The target is the mannose-6-phosphate isomerase type II C-terminal domain-containing protein.

Target sequence: MKIVKKPWGQETWFAFTKYYVGKILFIKKGHRLSRQFHRVKHETIYTLKGKYIMELRNSKKIMKEGSVIVIPPKKIHRMYAKYGDITLVEASTPQVEDVVRLEDDYGRNK

Starting binder: SEELYMEERIISEILEKVERTLERAKHDPEYTPADVPALAGMIATARFIRRRAREERERLERAEQ

Co-folded model of the target and the binder:
């Protein structure tokens, strides 16, 4: 397994192959990820623990333990841990560097 | 190896939880119709990842004999 530190918490990559990637995301309360989309990466995100806001292009959804969402390519999304720490599972296609950050609280959108 | 056993266990714990969520989603009005195939897809992906981890562990164990 590979641990990747992030300004908002960490990712644990429990699978990394040429066909698929599995990650556990730990996101600290009060942090929000980039507003972003993927060019070709397709992912499904399941909420293991906690509650957060999924911000989409024109709407927001409250996500809680047991919530699931599919993020197809080109779908703008942002995850915001407004209510507390959260733990998510991501299963995705293997394009791990495929991210276009539109807004980022940590300056990574350049 | 020990890392591959841990990965298989983590994936199995995730699967157990997502599978229970899928059963709940079939009759729980808080879920939308699209949530059912999304959960099923997550389960299928996790099962595939676990099978690959098991196969690699067994390959490495045979290579060590």

All structures and binding effects here were predicted rather than measured, so they may be mistaken.

The first trial made two mutations in the binder's second helix, M42L and F48Q, and gave a large predicted gain. M42 had lain against target residues T44, I45, Y46 and V89, whereas the shorter, branched leucine kept only Y46. Glutamine met the target's Y20, as phenylalanine had. These contacts did not explain the gain, and neither mutation could be credited alone. The pair became the baseline.

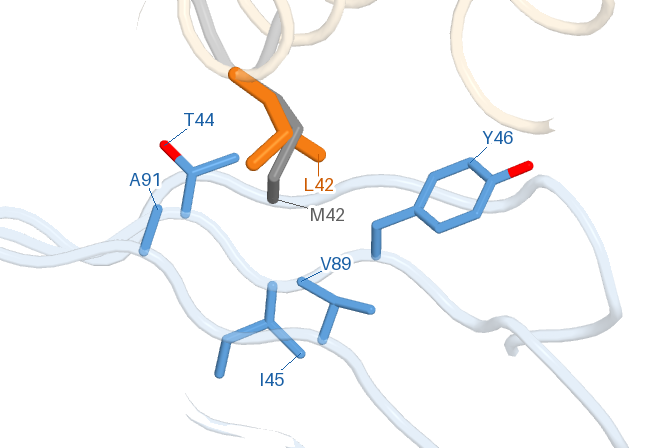
M42L, with the old side chain in gray, the new one in orange, and target residues T44, I45, Y46, V89 and A91 in blue. Throughout, dashed lines are the polar contacts of just the one model drawn; only those that persist from model to model count as bonds in the text.

Next, E3M, E7V and I14V in the first helix were predicted to destabilize the complex severely. Both glutamates had hydrogen-bonded to the backbone of the target's M1, which methionine and valine side chains cannot do. The binder's I14 had nestled against target residues F14, I24 and V89. The variant could not be placed reliably on the target, so its new contacts were unknown.

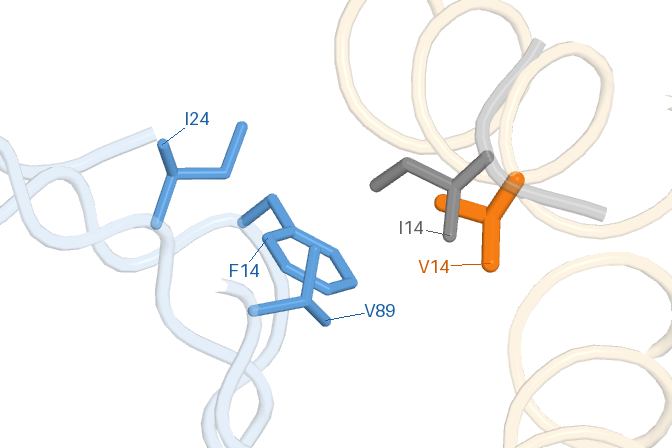
I14V overlaid on the baseline pose, beside target residues F14, I24 and V89.

Combining V18M in the first helix with L42R and I49K in the second brought a large predicted loss. The binder's V18 and L42 had both touched the target's Y46, while I49 had covered target residues F14, A15 and Y20. No dependable arrangement emerged. Putting two positive charges on this largely nonpolar surface was a plausible cause, since burying a charge strips away its water.

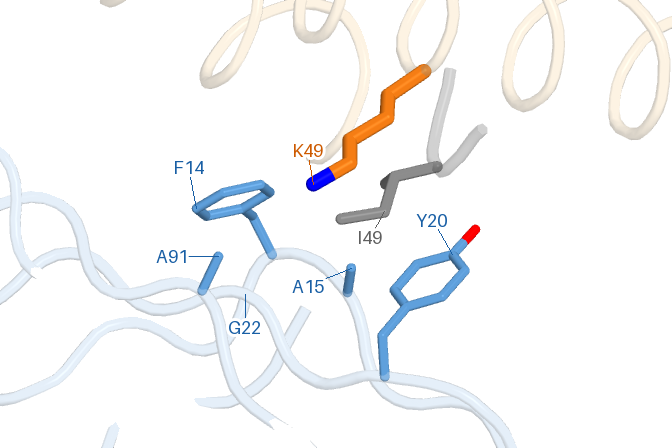
I49K among target residues F14, A15, Y20, G22 and A91.

The fourth trial, I11V with V18R, was predicted to weaken the complex greatly. It shortened the side chain resting on the target's F14 and replaced a compact neighbor of the target's Y46 with a long, charged one. Either could have spoiled the fit, but the binder's position was too uncertain to tell.

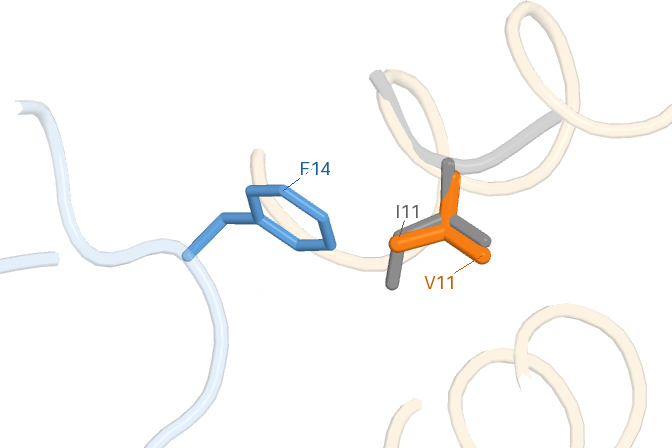
I11V superimposed on the baseline pose, next to the target's F14.

I10F and K17M, both in the first helix, produced a steep predicted loss. In the baseline, I10 had leaned on the target's M1, and K17 had only grazed the target's Y46 and L48. The variant had no credible bound structure, leaving it unclear whether the bulky ring or the removal of lysine mattered more.

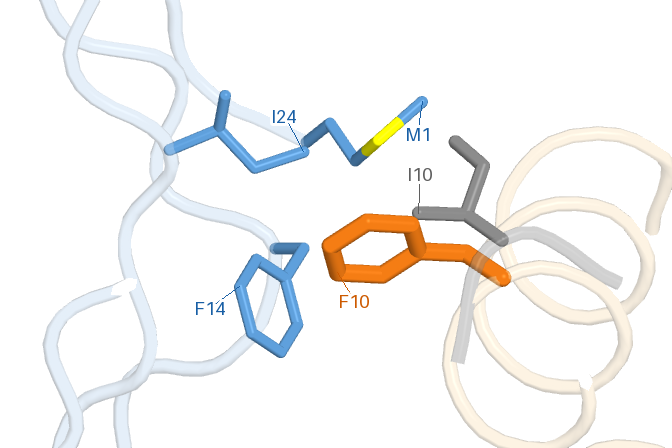
I10F laid onto the baseline pose, with target residues M1, F14 and I24.

With E7D and E30I, predicted stability hardly changed. The shorter aspartate lost E7's hold on the target's M1, and the hydrogen bond from the binder's E3 to that residue went too. In the binder's loop, isoleucine gave up E30's salt bridge to the target's K64. These polar links therefore seemed to contribute little, perhaps because water competes well for them. The baseline stayed as it was.

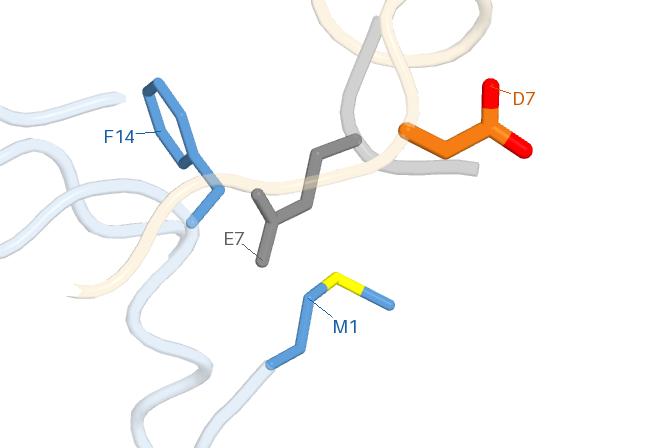
E7D near the target's M1 and F14.

The seventh trial changed a single residue in the second helix, R52D, and was predicted to destabilize the complex sharply. Arginine had only brushed the target's Y20, and the aspartate variant found no reliable placement. So faint a contact did not account for so large an effect.

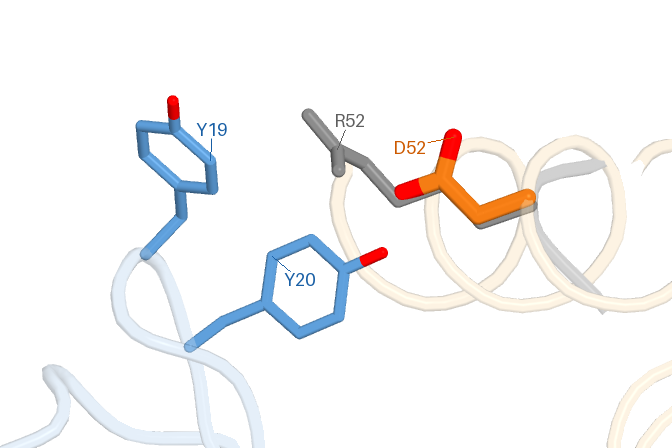
R52D overlaid on the baseline pose, alongside target residues Y19 and Y20.

A46L, also in the second helix, was predicted to stabilize the complex. Alanine had made no consistent contact with the target, but leucine reached the target's F14. The longer nonpolar side chain probably helped by covering more of that aromatic ring. Because the mutation came alone, it could take the credit, and it joined M42L and F48Q in the baseline.

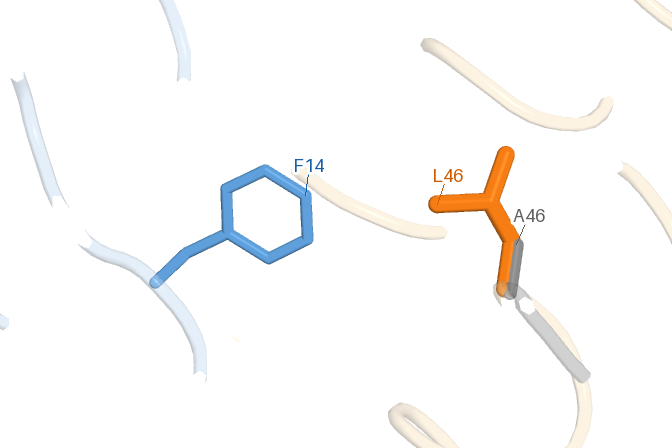
A46L beside the target's F14.

The ninth trial combined E7L, E30F and L39K for a large predicted loss. E7 had contacted the target's M1, E30 had paired with its K64, and L39 had sat against its Y46 and V68. The new contacts could not be determined. Since binder positions 7 and 30 had already tolerated losing their polar links, the likeliest culprit was the lysine replacing a nonpolar contact, although it was not tested alone.

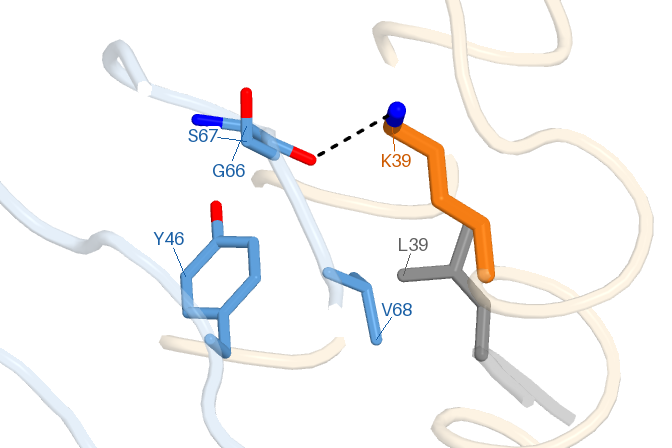
L39K with target residues Y46, G66, S67 and V68.

I14V, now on its own, left predicted binding about the same and was not kept. Valine, one carbon smaller, held on to the target's L48 and V89 but lost its I24, while the binder's M6 picked up the target's M1. This hinted that the trim had not caused the second trial's loss by itself, though the baseline had since changed.

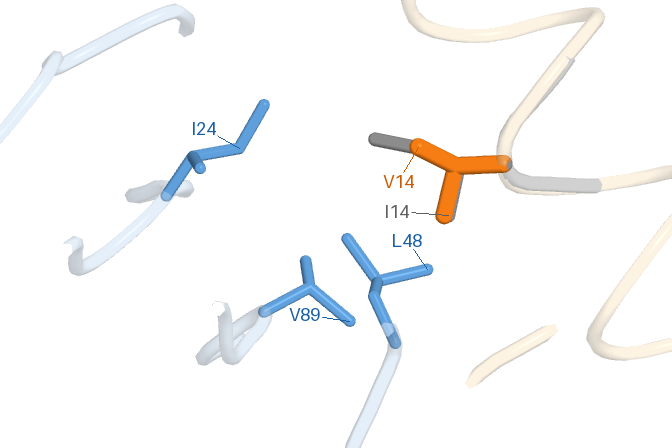
I14V facing target residues I24, L48 and V89.

K17R, V18L and R52D together gave neither a predicted gain nor a loss. K17 had made a backbone hydrogen bond to the target's Y46; arginine instead lay against the target's L48 and bonded to its backbone. L18 preserved valine's contact with Y46. Binder position 52 traded contact with the target's T17 for a hydrogen bond to its Y20, and the binder's L42 gained target residues T44 and A91. Aspartate was thus tolerated in this setting, unlike in the seventh trial, but none of the three was carried forward.

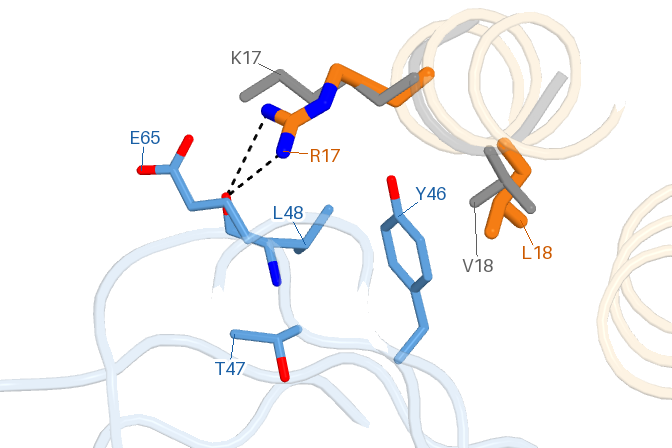
K17R and V18L near target residues Y46, T47, L48 and E65.

T21S, in the first helix, was predicted to be essentially neutral. Serine retained threonine's hydrogen bond and contact with the target's Y46, losing only the target's G66. The shared hydroxyl group seemed sufficient here, with threonine's extra methyl adding little. The baseline kept T21.

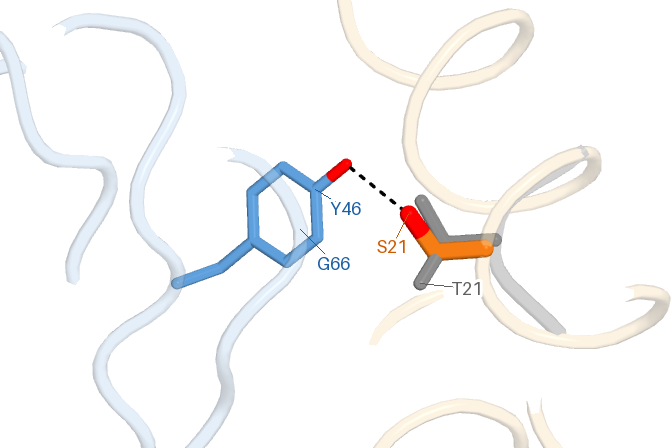
T21S beside the target's Y46 and G66.

Pairing I14R with K17A led to a heavy predicted loss. I14 had occupied a greasy patch formed by the target's I24, L48 and V89, and K17 had made its backbone hydrogen bond to the target's Y46. No trustworthy complex was obtained. A patch that accepted isoleucine and valine would probably suit a large, charged arginine poorly, though K17A may have contributed.

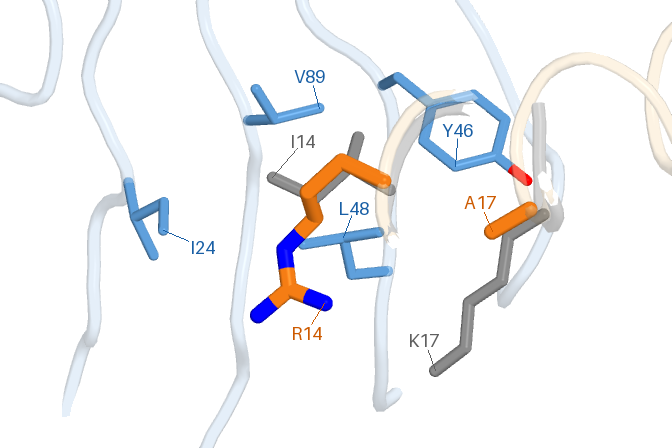
I14R and K17A superimposed on the baseline pose, with target residues I24, Y46, L48 and V89.

The fourteenth trial introduced E3Q, E30D and Y31R, with no appreciable predicted effect. Q3 only skimmed the target's M1, where glutamate had formed a hydrogen bond, and D30 lost the salt bridge to the target's K64. R31 still hydrogen-bonded to the backbone of the target's G66, without tyrosine's close fit against it. The binder's tip and loop again looked forgiving, and the baseline was unchanged.

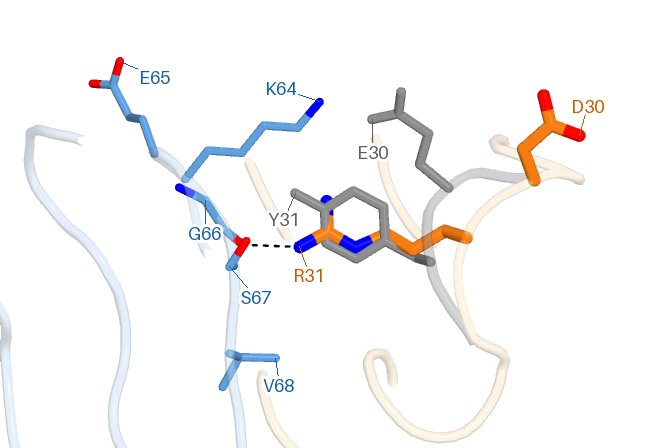
Y31R and E30D along the target stretch from K64 to V68.

M6F, L42A and I49V were predicted to destabilize the complex substantially. M6 had scarcely reached the target's M1, but L42 had rested on its Y46 and I49 on its F14, A15 and Y20. Shrinking both second-helix side chains may have left gaps in the interface. Without a convincing bound structure, however, the new phenylalanine could not be ruled out.

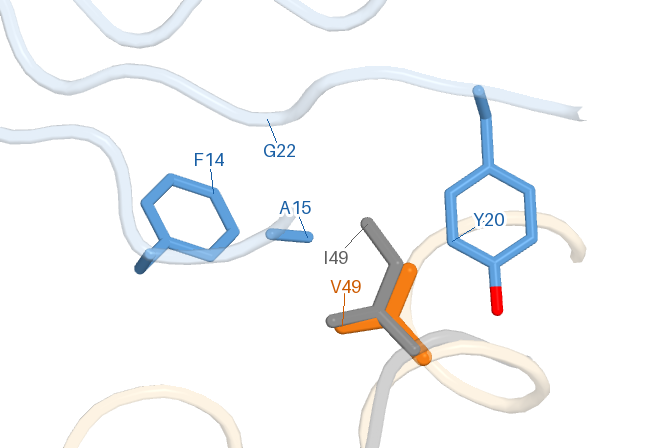
I49V laid onto the baseline pose, near target residues F14, A15, Y20 and G22.

A38L, in the second helix, gave a large predicted loss. Alanine had touched the target's V68, and leucine reached both V68 and V70. Elsewhere, the target's L48 lost contact with the binder's I14 and met its K17, while the binder's R52 gained the target's Y19. Unlike A46, this alanine was already against the target, so extra bulk may have nudged the binder into a poorer overall fit.

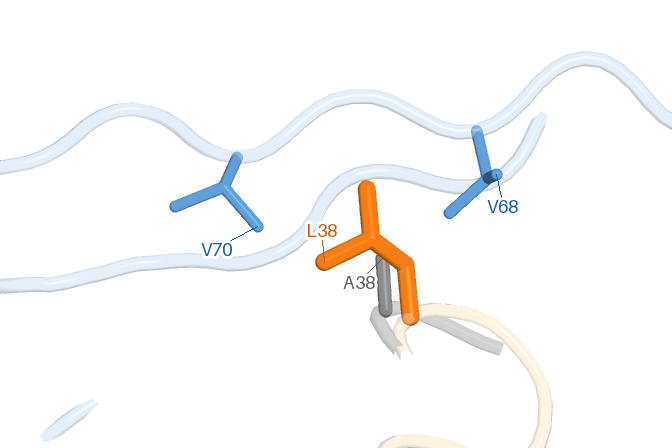
A38L next to the target's V68 and V70.

The seventeenth trial brought together E7I, I10L and R52D, yielding a predicted gain. I7 stayed against the target's M1 without glutamate's hydrogen bond, and binder position 10 switched from the target's M1 to its F14. D52 exchanged arginine's contact with the target's T17 for a hydrogen bond to its Y20. The binder's L42 also gained the target's T44, while I14 lost the target's I24. Fuller coverage of F14 may have helped, but no single mutation could be credited, particularly given R52D's mixed history. All three entered the baseline.

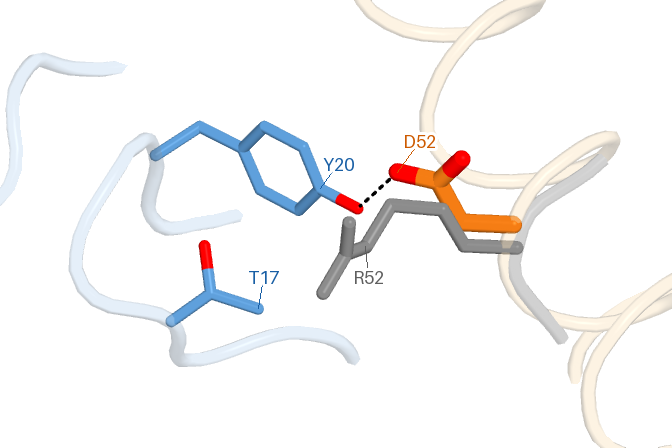
R52D with the target's T17 and Y20.

L46M made little difference to predicted stability. Methionine kept leucine's contact with the target's F14 and extended to its V89. Either nonpolar side chain appeared able to cover the ring, and the extra reach brought no clear benefit, so leucine stayed.

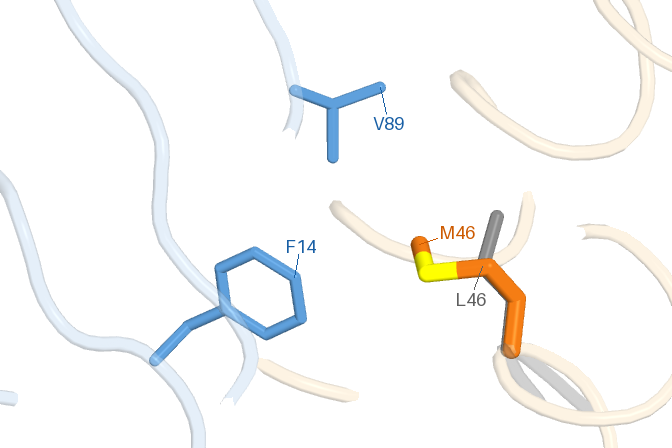
L46M beside target residues F14 and V89.

The best design overall came from the seventeenth trial. It carried E7I, I10L, M42L, A46L, F48Q and R52D, which together amounted to a large predicted gain over the start.

Final binder: SEELYMIERLISEILEKVERTLERAKHDPEYTPADVPALAGLIATLRQIRRDAREERERLERAEQ

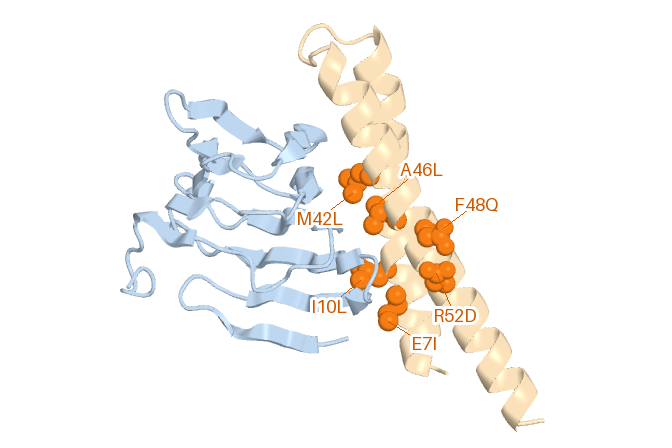
The whole final complex, with the target in pale blue, the binder in pale orange and the side chains that differ from the start as orange spheres.

For this target, the predictions favored a binder that laid medium-sized nonpolar side chains across the target's strands. The binder's L10, I11, L46 and I49 gathered around the target's F14, with leucine or methionine serving at position 46 and leucine outperforming alanine. Isoleucine or valine at binder position 14 met the target's L48 and V89. The binder's V18, L39 and L42 surrounded the target's Y46, joined by a hydroxyl from threonine or serine at position 21. Opposite the target's V68, binder position 38 was better left as a small alanine.

The polar contacts at binder positions 3, 7 and 30 looked dispensable, and aspartate at 52 depended on its surroundings. The changes the predictions argued against were added bulk at 38 and, judging only from combined mutations, positive charges at 14, 18, 39, 42 or 49, or smaller side chains at both 42 and 49.